The target is a type II toxin-antitoxin system VapC family toxin from Saccharibacillus brassicae.

Target sequence: MGRNFIFGRSGILIRPYQKDAGGVGLNYLFDTNAAIELSKVYKEPYENEVQSLFGKLLVQGSLVFYSVITQAEFLSGKSKVNNIDFVNYFELEEAEEFLSVTPIIAKTAGNLRDKLSTMDQPIKIKMPDALILATAITHDLVLVTADADFRFSKILGVETFIFKPAAGIEGI

Starting binder sequence: SLPEEWEEMSKEADEFLEAAKVEPSDQELTDAENLVKRMKDAVDEYEDSEDPEEQYIVMLLKILILLLQLAIKAWKEKKAAERQ

Modelled complex:
């Protein structure tokens, strides 16, 4: 009937994944603040740091993923998002870029949270953050976040891209 | 029809992004800019559609326009930095 399967098959939003190129073509996990930053619309021409990163990632063929945790958190704050198309985008049920919390990810999150809490210099993180880190570990992703406190993630083998949200730029 | 236009435009977007992995030519960048114009024209033509499938495709086009413009700008800036 409808041969153009609209959901999840657009191409640019779900590109064929070309993993394991010996570290070439790194892929990225955007947290909730990164997703919000990407979605922003401004009254005047302006491109924030996450939007600039996203353009570079598209050009180099890197993929951007989101956890379903990010999906939930983005939607919980949707009244503050000034881009209705991104709200509708995050409502999608079957998009490959929305990574599920699998039993392996859940187990990894519990274990890494325990490991961090028992170190000589303990690091306490909230469970949503542990799940995001576990997702990055499981899928070999660079975490994009506004929270500089995530620099510790190198202990877990997770690289980060830390951005500063745009301030004082008027949105729609 | 809009579903047929979407299939063609999404295929062209994929081809541009594949070329961008290596280095798009100036003609390919121009073609990508024209593709964005075609997407905007389709949005304008169909934004008041009552058909749920067309409404969904219009939403996808609006997001894709934003994302493609980011990619085109990134490549143009890279090429400008490399020239002279």
């Amino acid at each position: 009937m409808g041969r153009n399967f609209i959901f999840g098959r657009s191409g640019i939003l779900i590109r064929p994944y070309q993993k394991d190129a010996g570290g070439v073509g790194l892929n990225y996990l955007f947290d909730t603040n990164a997703a919000i930053e990407l979605s922003k619309v401004y009254k005047e021409p302006y491109e924030n740091e996450v939007q600039s990163l996203f353009g570079k990632l598209l050009v180099q063929g890197s993929l951007v993923f989101y956890s379903v945790i990010t999906q939930a958190e983005f939607l919980s704050g949707k009244s503050k998002v000034n881009n209705i198309d991104f709200v509708n985008y995050f409502e999608l049920e079957e998009a490959e870029e929305f990574l599920s919390v699998t039993p392996i990810i859940a187990k990894t999150a519990g274990n890494l949270r325990d490991k961090l809490s028992t170190m000589d210099q303990p690091i306490k993180i909230k469970m949503p953050d542990a799940l995001i880190l576990a997702t990055a570990i499981t899928h070999d992703l660079v975490l994009v976040t506004a929270d500089a406190d995530f620099r510790f993630s190198k202990i877990l083998g997770v690289e980060t891209f830390i951005f500063k949200p745009a301030a004082g730029i008027e949105g729609i | 029809s809009l579903p047929e236009e979407w299939e063609e435009m999404s295929k062209e977007a994929d081809e541009f992004l594949e070329a961008a992995k290596v280095e798009p030519s100036d003609q390919e960048l121009t073609d990508a800019e024209n593709l964005v114009k075609r997407m905007k024209d389709a949005v304008d033509e169909y934004e008041d559609s009552e058909d749920p499938e067309e409404q969904y495709i219009v939403m996808l086009l609006k997001i894709l326009i934003l994302l493609l413009q980011l990619a085109i700008k990134a490549w143009k800036e890279k090429k400008a930095a490399e020239r002279q």

All structures and binding effects described here come from computation rather than measurement.

## Round 1: L60F

Binder L60, in helix 3, has no steady contact with the target. With L60F, binding is expected to stay level with the starting design, which remains the template. The ring reaches target I6, S10, L13, Y89 and L92, but these added contacts bring no evident gain.

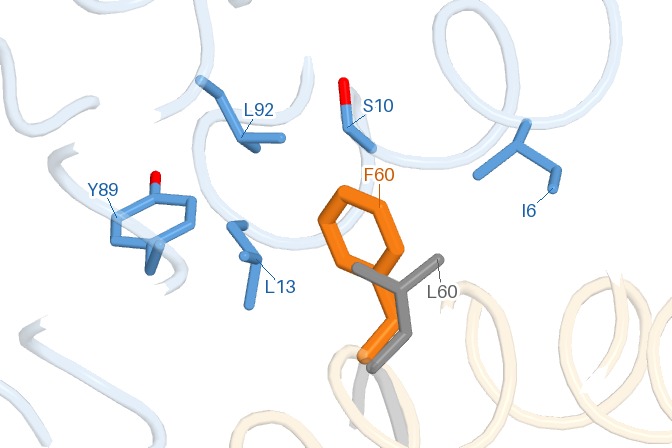
L60F near target I6, S10, L13, Y89 and L92, with the old side chain gray, the new one orange and target residues blue. Only one of the repeated predictions is pictured each time, with dashes for its possible hydrogen bonds; the description keeps to bonds found in a majority of the models.

## Round 2: L70F

Binder L70, also in helix 3, lies against target E47 and Q51. Introduced into the binder, L70F is a predicted setback, and leucine stays. The variant cannot be placed reliably on the target, so poor fit of the rigid ring is only a conjecture.

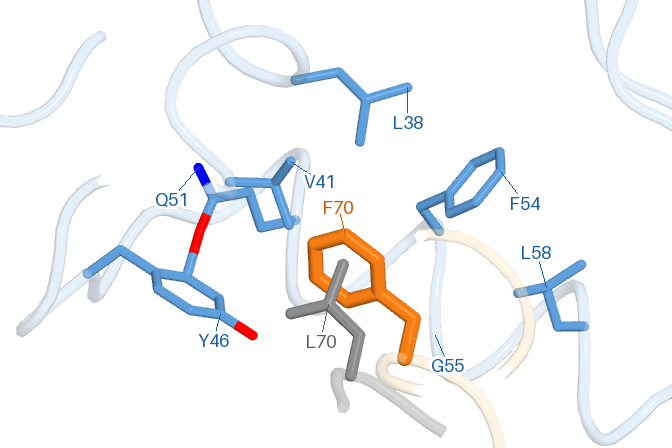
L70F with target L38, Y46, Q51 and F54.

## Round 3: L67F

In helix 3, binder L67 contacts target L13 and F54. Once L67F is made, the modelled interaction is greatly strengthened, and the variant becomes the template. Phenylalanine keeps both partners and adds target F86, while binder K62 gains a salt bridge to target D85. The larger ring probably fills this aromatic, hydrophobic site more completely.

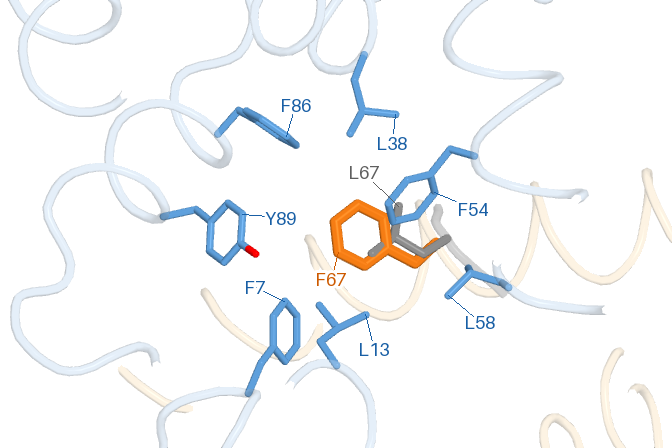
L67F among target L13, L38, F54 and F86.

## Round 4: F67R

F67R replaces the binder ring that meets target L13, F54 and F86. Binding is expected to fall sharply, so F67 is retained. No dependable pose emerges, but burying a charge among nonpolar side chains would likely be costly.

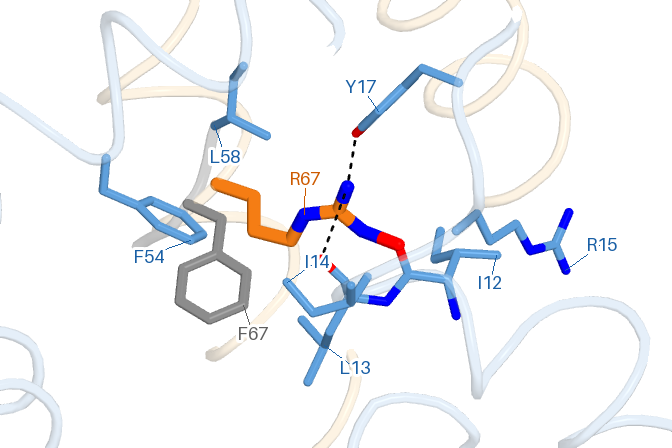
F67R with target L13, R15, F54 and L58.

## Round 5: A71L

Binder A71, in helix 3, rests on target L58. A71L is a large predicted setback and is dropped. Leucine touches target L58 and V59, but the binder shifts, and its A20, K21 and Y56 lose their contacts with target V59, G61 and F5, respectively. The helix seems to sit too close here for a bulky side chain.

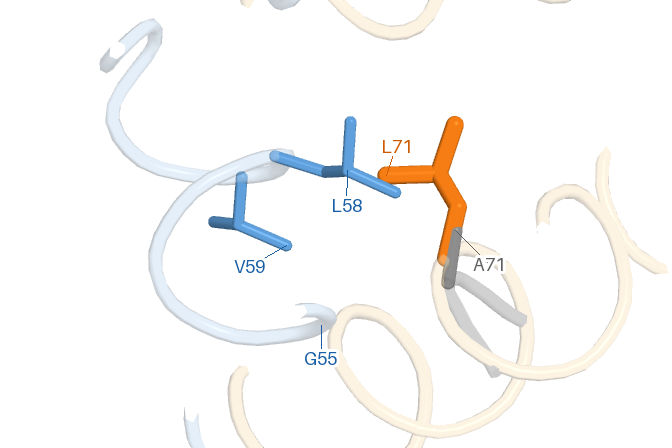
A71L facing target G55, L58 and V59.

## Round 6: Y56K

Binder Y56, in helix 3, contacts target F5, I6 and L92. Once Y56K is made, the predicted interaction is strengthened, and the swap enters the template. Lysine touches only target S10, while binder F67 gains target L38 and binder D14 replaces W6 against target F5. Removing the ring may let the rest of the interface settle better.

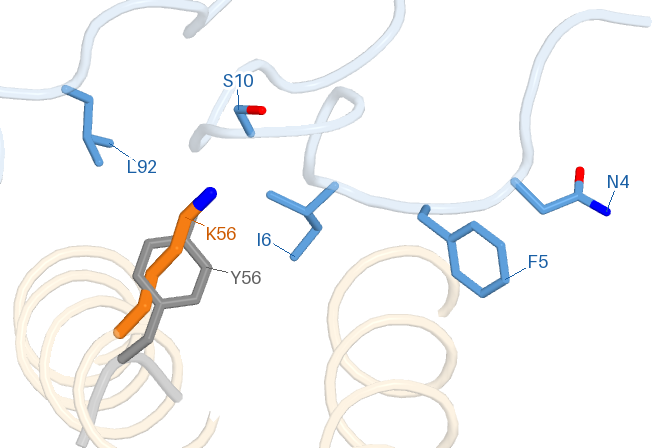
Y56K near target F5, I6, S10 and L92.

## Round 7: A74V

Binder A74, in helix 3, faces target G55, K56 and V59. With A74V, binding is expected to stay about level, and the template is unchanged. Valine has the same partners, suggesting room for a little more bulk. Elsewhere, binder K56 gains a hydrogen bond to the backbone of target R9, and binder E77 no longer lies near the like-charged target E47, without clear benefit.

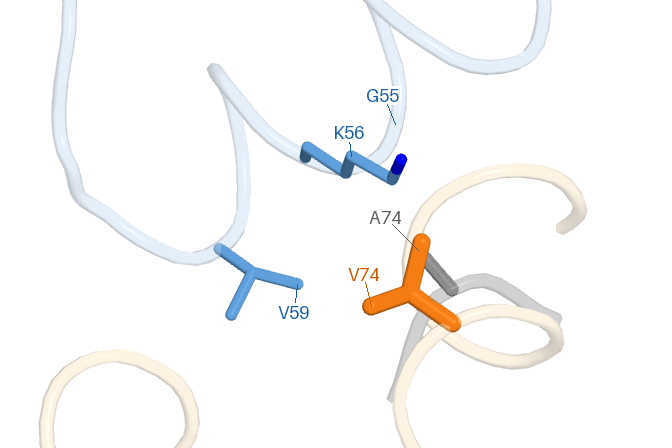
A74V facing target G55, K56 and V59.

## Round 8: E5Q, I63M, Q69P and A74V

Binder E5 (helix 1) and Q69 (helix 3) lack steady target contacts. Binder I63 (helix 3) touches target I12, D85, F86 and Y89, and A74 sits as before. Together, the four swaps are a predicted improvement, and all are carried forward.

M63 trades target I12 for F7, binder F67 also gains F7, and binder L70 gains target F54. V74 keeps alanine's partners, while Q5 and P69 stay off the interface. Flexible methionine may suit the aromatic cluster, but no single swap can be credited, and the contacts do not explain why a proline is tolerated within the helix.

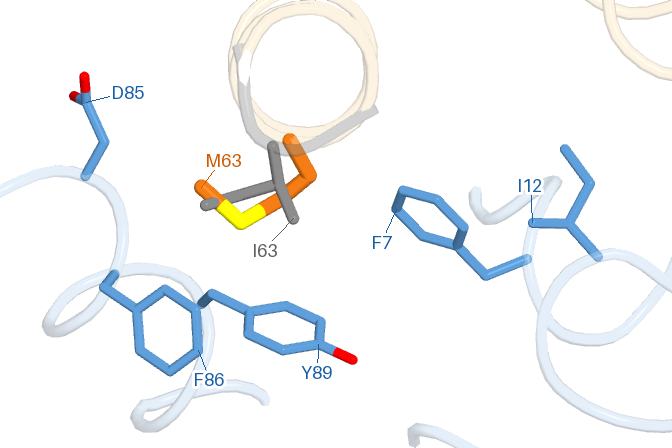
I63M with target F7, I12, D85, F86 and Y89.

## Round 9: S10N, L17F, E18Q and K56L

Of these binder residues, only L17, in helix 1, now has a steady partner, target L58. Once the four swaps are made, the modelled interaction is undermined, and none is kept. F17 still meets L58, N10 grazes target I6 and R9, L56 grazes target L92, and Q18 has no lasting contact. Binder L70 loses target F54, which may contribute, though the responsible swap is unknown.

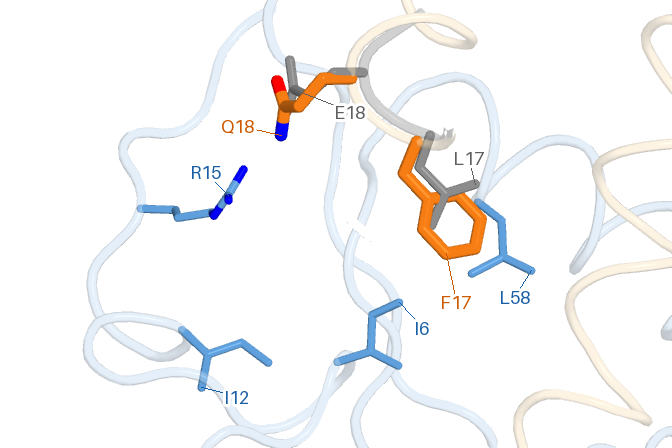
L17F and E18Q near target I6, I12, R15 and L58.

## Round 10: K21R, E53R, L64I and L70Y

Binder K21 (helix 1) touches target G61. In helix 3, L64 touches target F7, L70 meets target E47, Q51 and F54, and E53 has no steady partner. Binding of this variant is expected to decrease greatly, so the template stands.

R21 only brushes the target around V59 to G61, R53 remains free, and I64 keeps F7. Y70 hydrogen-bonds to Q51 but loses F54, and binder M63 loses target F86. The new polar bond may be a poor exchange for aromatic packing, although the swaps cannot be separated.

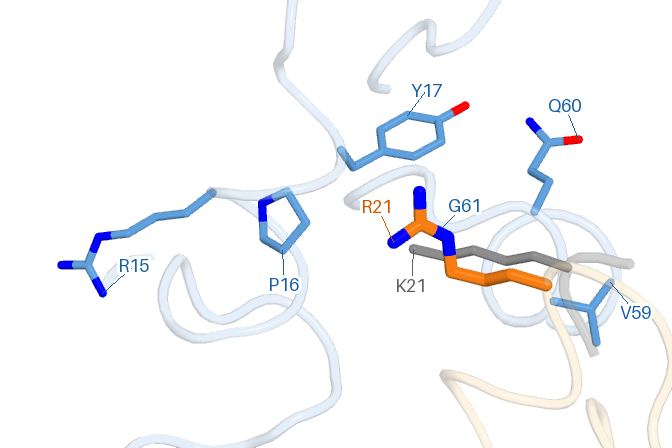
K21R near target Y17, V59, Q60 and G61.

## Round 11: K56Y, L66P, F67L and A71V

Along binder helix 3, K56 has no steady partner, L66 touches target F86, F67 contacts target F7, L38, F54 and F86, and A71 meets target L58. The combination is a major predicted setback and is discarded. It yields no trustworthy pose. Two swaps undo earlier gains, proline may distort the helix, and valine may crowd position 71, so several causes are plausible.

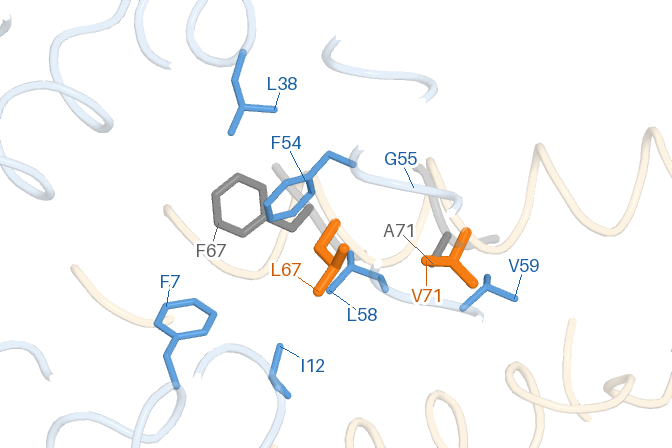
F67L and A71V, with the variant laid onto the template's pose, near target F7, L38, F54 and L58.

## Round 12: L70I

Binder L70 spans target E47, Q51 and F54. Once L70I is made, the computed interaction is severely undermined, and leucine is retained. Isoleucine exchanges F54 for target G55, and binder M63, L66 and K73 lose packing against target D85, F86 and E47, respectively. Since the two residues are isomers, shape probably matters here, with branching near the backbone fitting poorly.

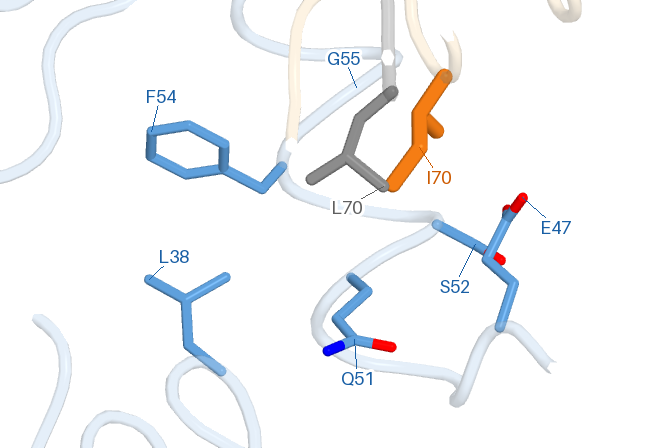
L70I with target E47, Q51, F54 and G55.

## Round 13: L70A

L70A shortens the same binder side chain, which lies against target E47, Q51 and F54. Binding is expected to drop steeply, and the swap is not kept. Alanine only skims target Q51 and G55, and the binder shifts, bringing its S10 against target F5. A methyl group is probably too short to anchor this part of the helix.

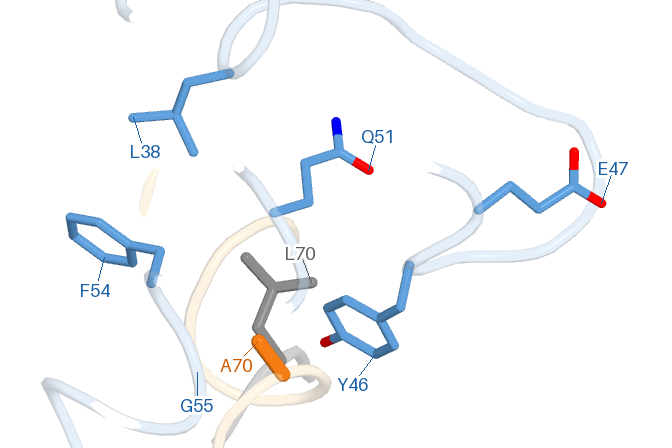
L70A with target E47, Q51, F54 and G55.

## Round 14: K56Q

Binder K56 has no steady target contact in the current template. K56Q is predicted to be neutral, and lysine stays. Glutamine likewise finds no partner. This suggests that the gain in round 6 owed more to removing tyrosine than to adding a positive charge.

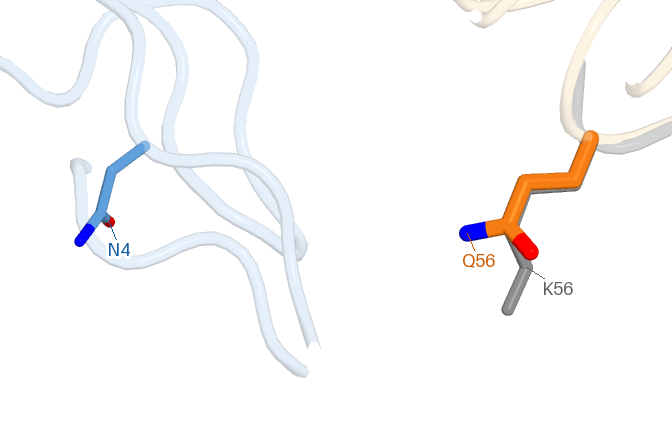
K56Q near target N4.

## Round 15: S10N, M59K, L70Y and K73R

Binder S10 has no steady partner. In helix 3, M59 touches target Y89 and L92, L70 meets target E47, Q51 and F54, and K73 forms a salt bridge with E47. Once these swaps are made, the modelled interaction is greatly weakened, and the template is unchanged.

The binder shifts, leaving N10 and K59 without lasting contacts. Y70 lies against target L38, Q51 and F54 and hydrogen-bonds to the L38 backbone, while R73 bonds to Q51. The salt bridges to target E47 and D85 both disappear. These losses and the missing methionine packing may outweigh the new bonds, but no swap is isolated.

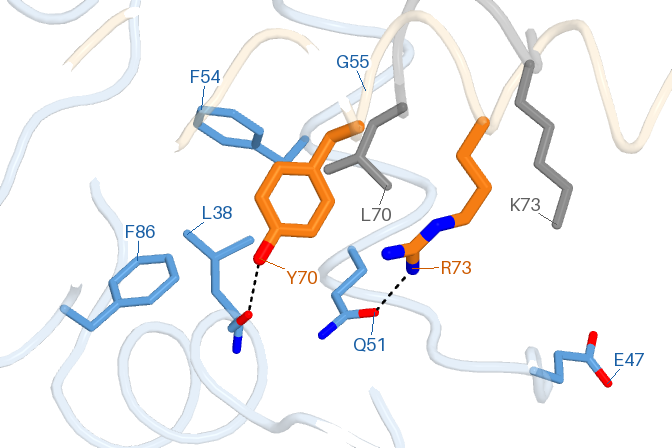
L70Y and K73R with target L38, E47, Q51 and F54.

## Round 16: F67P

Binder F67 sits among target F7, L38, F54 and F86. With F67P, binding is expected to decrease greatly, so phenylalanine stays. Proline touches target F7, F54 and L58 but misses L38 and F86, and binder L17, A20 and M63 lose target L58, V59 and D85, respectively. The small ring probably underfills the site and may also bend the helix.

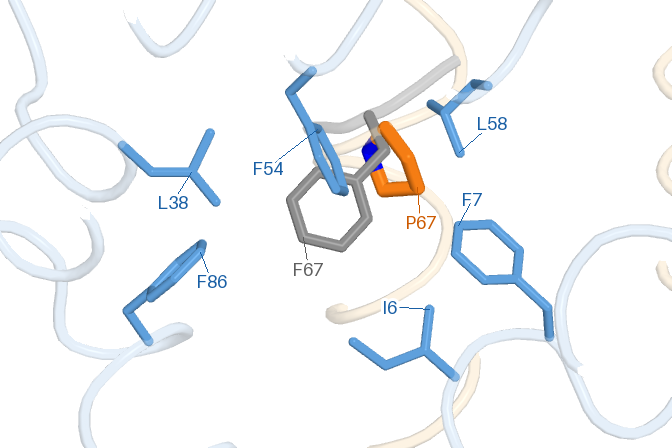
F67P among target F7, L38, F54, L58 and F86.

## Round 17: D14G, L70E, A71P and K73P

Binder D14, in helix 1, hydrogen-bonds to target S10. Binder L70 contacts target E47, Q51 and F54, A71 touches target L58, and K73 pairs with E47. The set is a large predicted setback and is dropped.

The binder adopts a different pose, with P71 against target Y42, E70 grazing it, G14 grazing target V59 and P73 free. Two further prolines may disrupt helix 3, and glutamate may be repelled by target E47, but their separate effects are unknown.

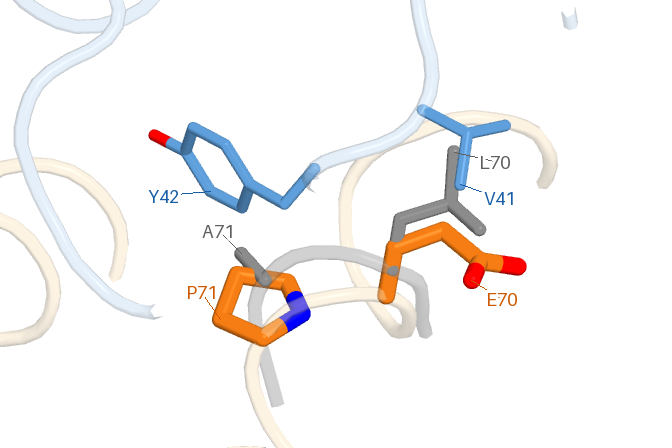
L70E and A71P near target V41 and Y42, with the template laid onto the variant's pose.

## Round 18: K21D

Binder K21 lies against target G61, in a loop. Once K21D is made, the predicted interaction is undermined, and lysine is retained. The binder shifts, and D21 forms a backbone-to-backbone hydrogen bond with target V59, which does not involve its side chain. Aspartate may be too short to reproduce lysine's packing.

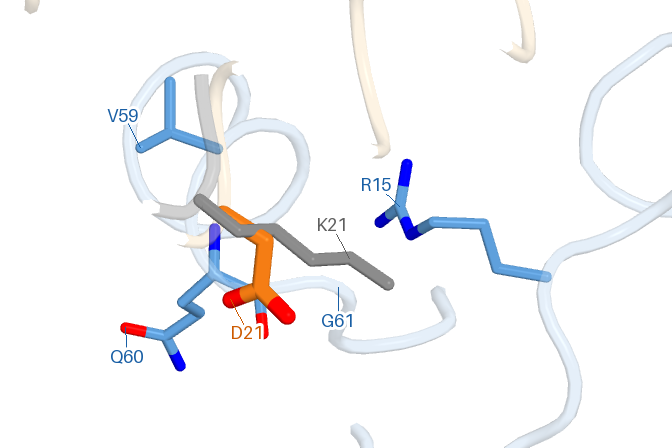
K21D near target R15, V59, Q60 and G61.

## Final design and target preferences

The best design is the round 8 variant, which carries E5Q, Y56K, I63M, L67F, Q69P and A74V. It is predicted to bind far better than the starting design, with a confidently modelled interface.

Final binder sequence: SLPEQWEEMSKEADEFLEAAKVEPSDQELTDAENLVKRMKDAVDEYEDSEDPEEQKIVMLLKMLILFLPLAIKVWKEKKAAERQ

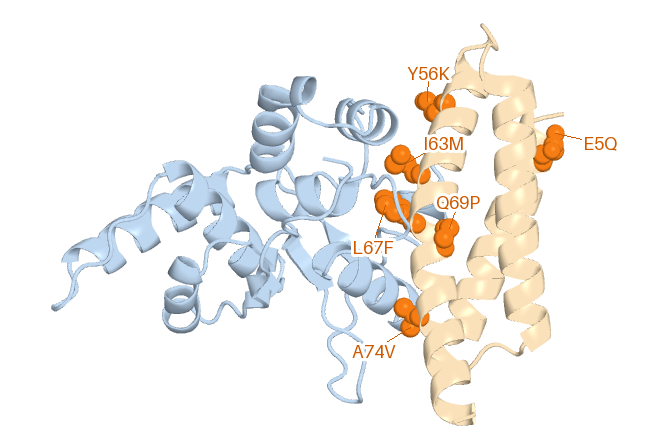
The final complex, with the target pale blue, the binder pale orange and the side chains that differ from the start as orange spheres.

The predictions favor an interface carried by binder helix 3, with phenylalanine at 67 among target F7, L38, F54 and F86, and leucine at 70 against target E47, Q51 and F54. Position 71 appears to need a small side chain opposite target L58, while 74 accepts alanine or valine. Position 56 does better with a flexible polar residue, lysine or glutamine, than with tyrosine.

In the final model, binder M59, M63, L64 and L66 add nonpolar packing across target F7, F86, Y89 and L92, and binder K62 and K73 form salt bridges with target D85 and E47, although their individual contributions remain untested. Binder L17, A20, K21 and W75 cover the target from L58 to G61.

The predictions disfavor arginine or proline at binder position 67, alanine, isoleucine or phenylalanine at 70, leucine at 71 and aspartate at 21. Extra contacts alone, as with phenylalanine at 60, do not ensure better predicted binding.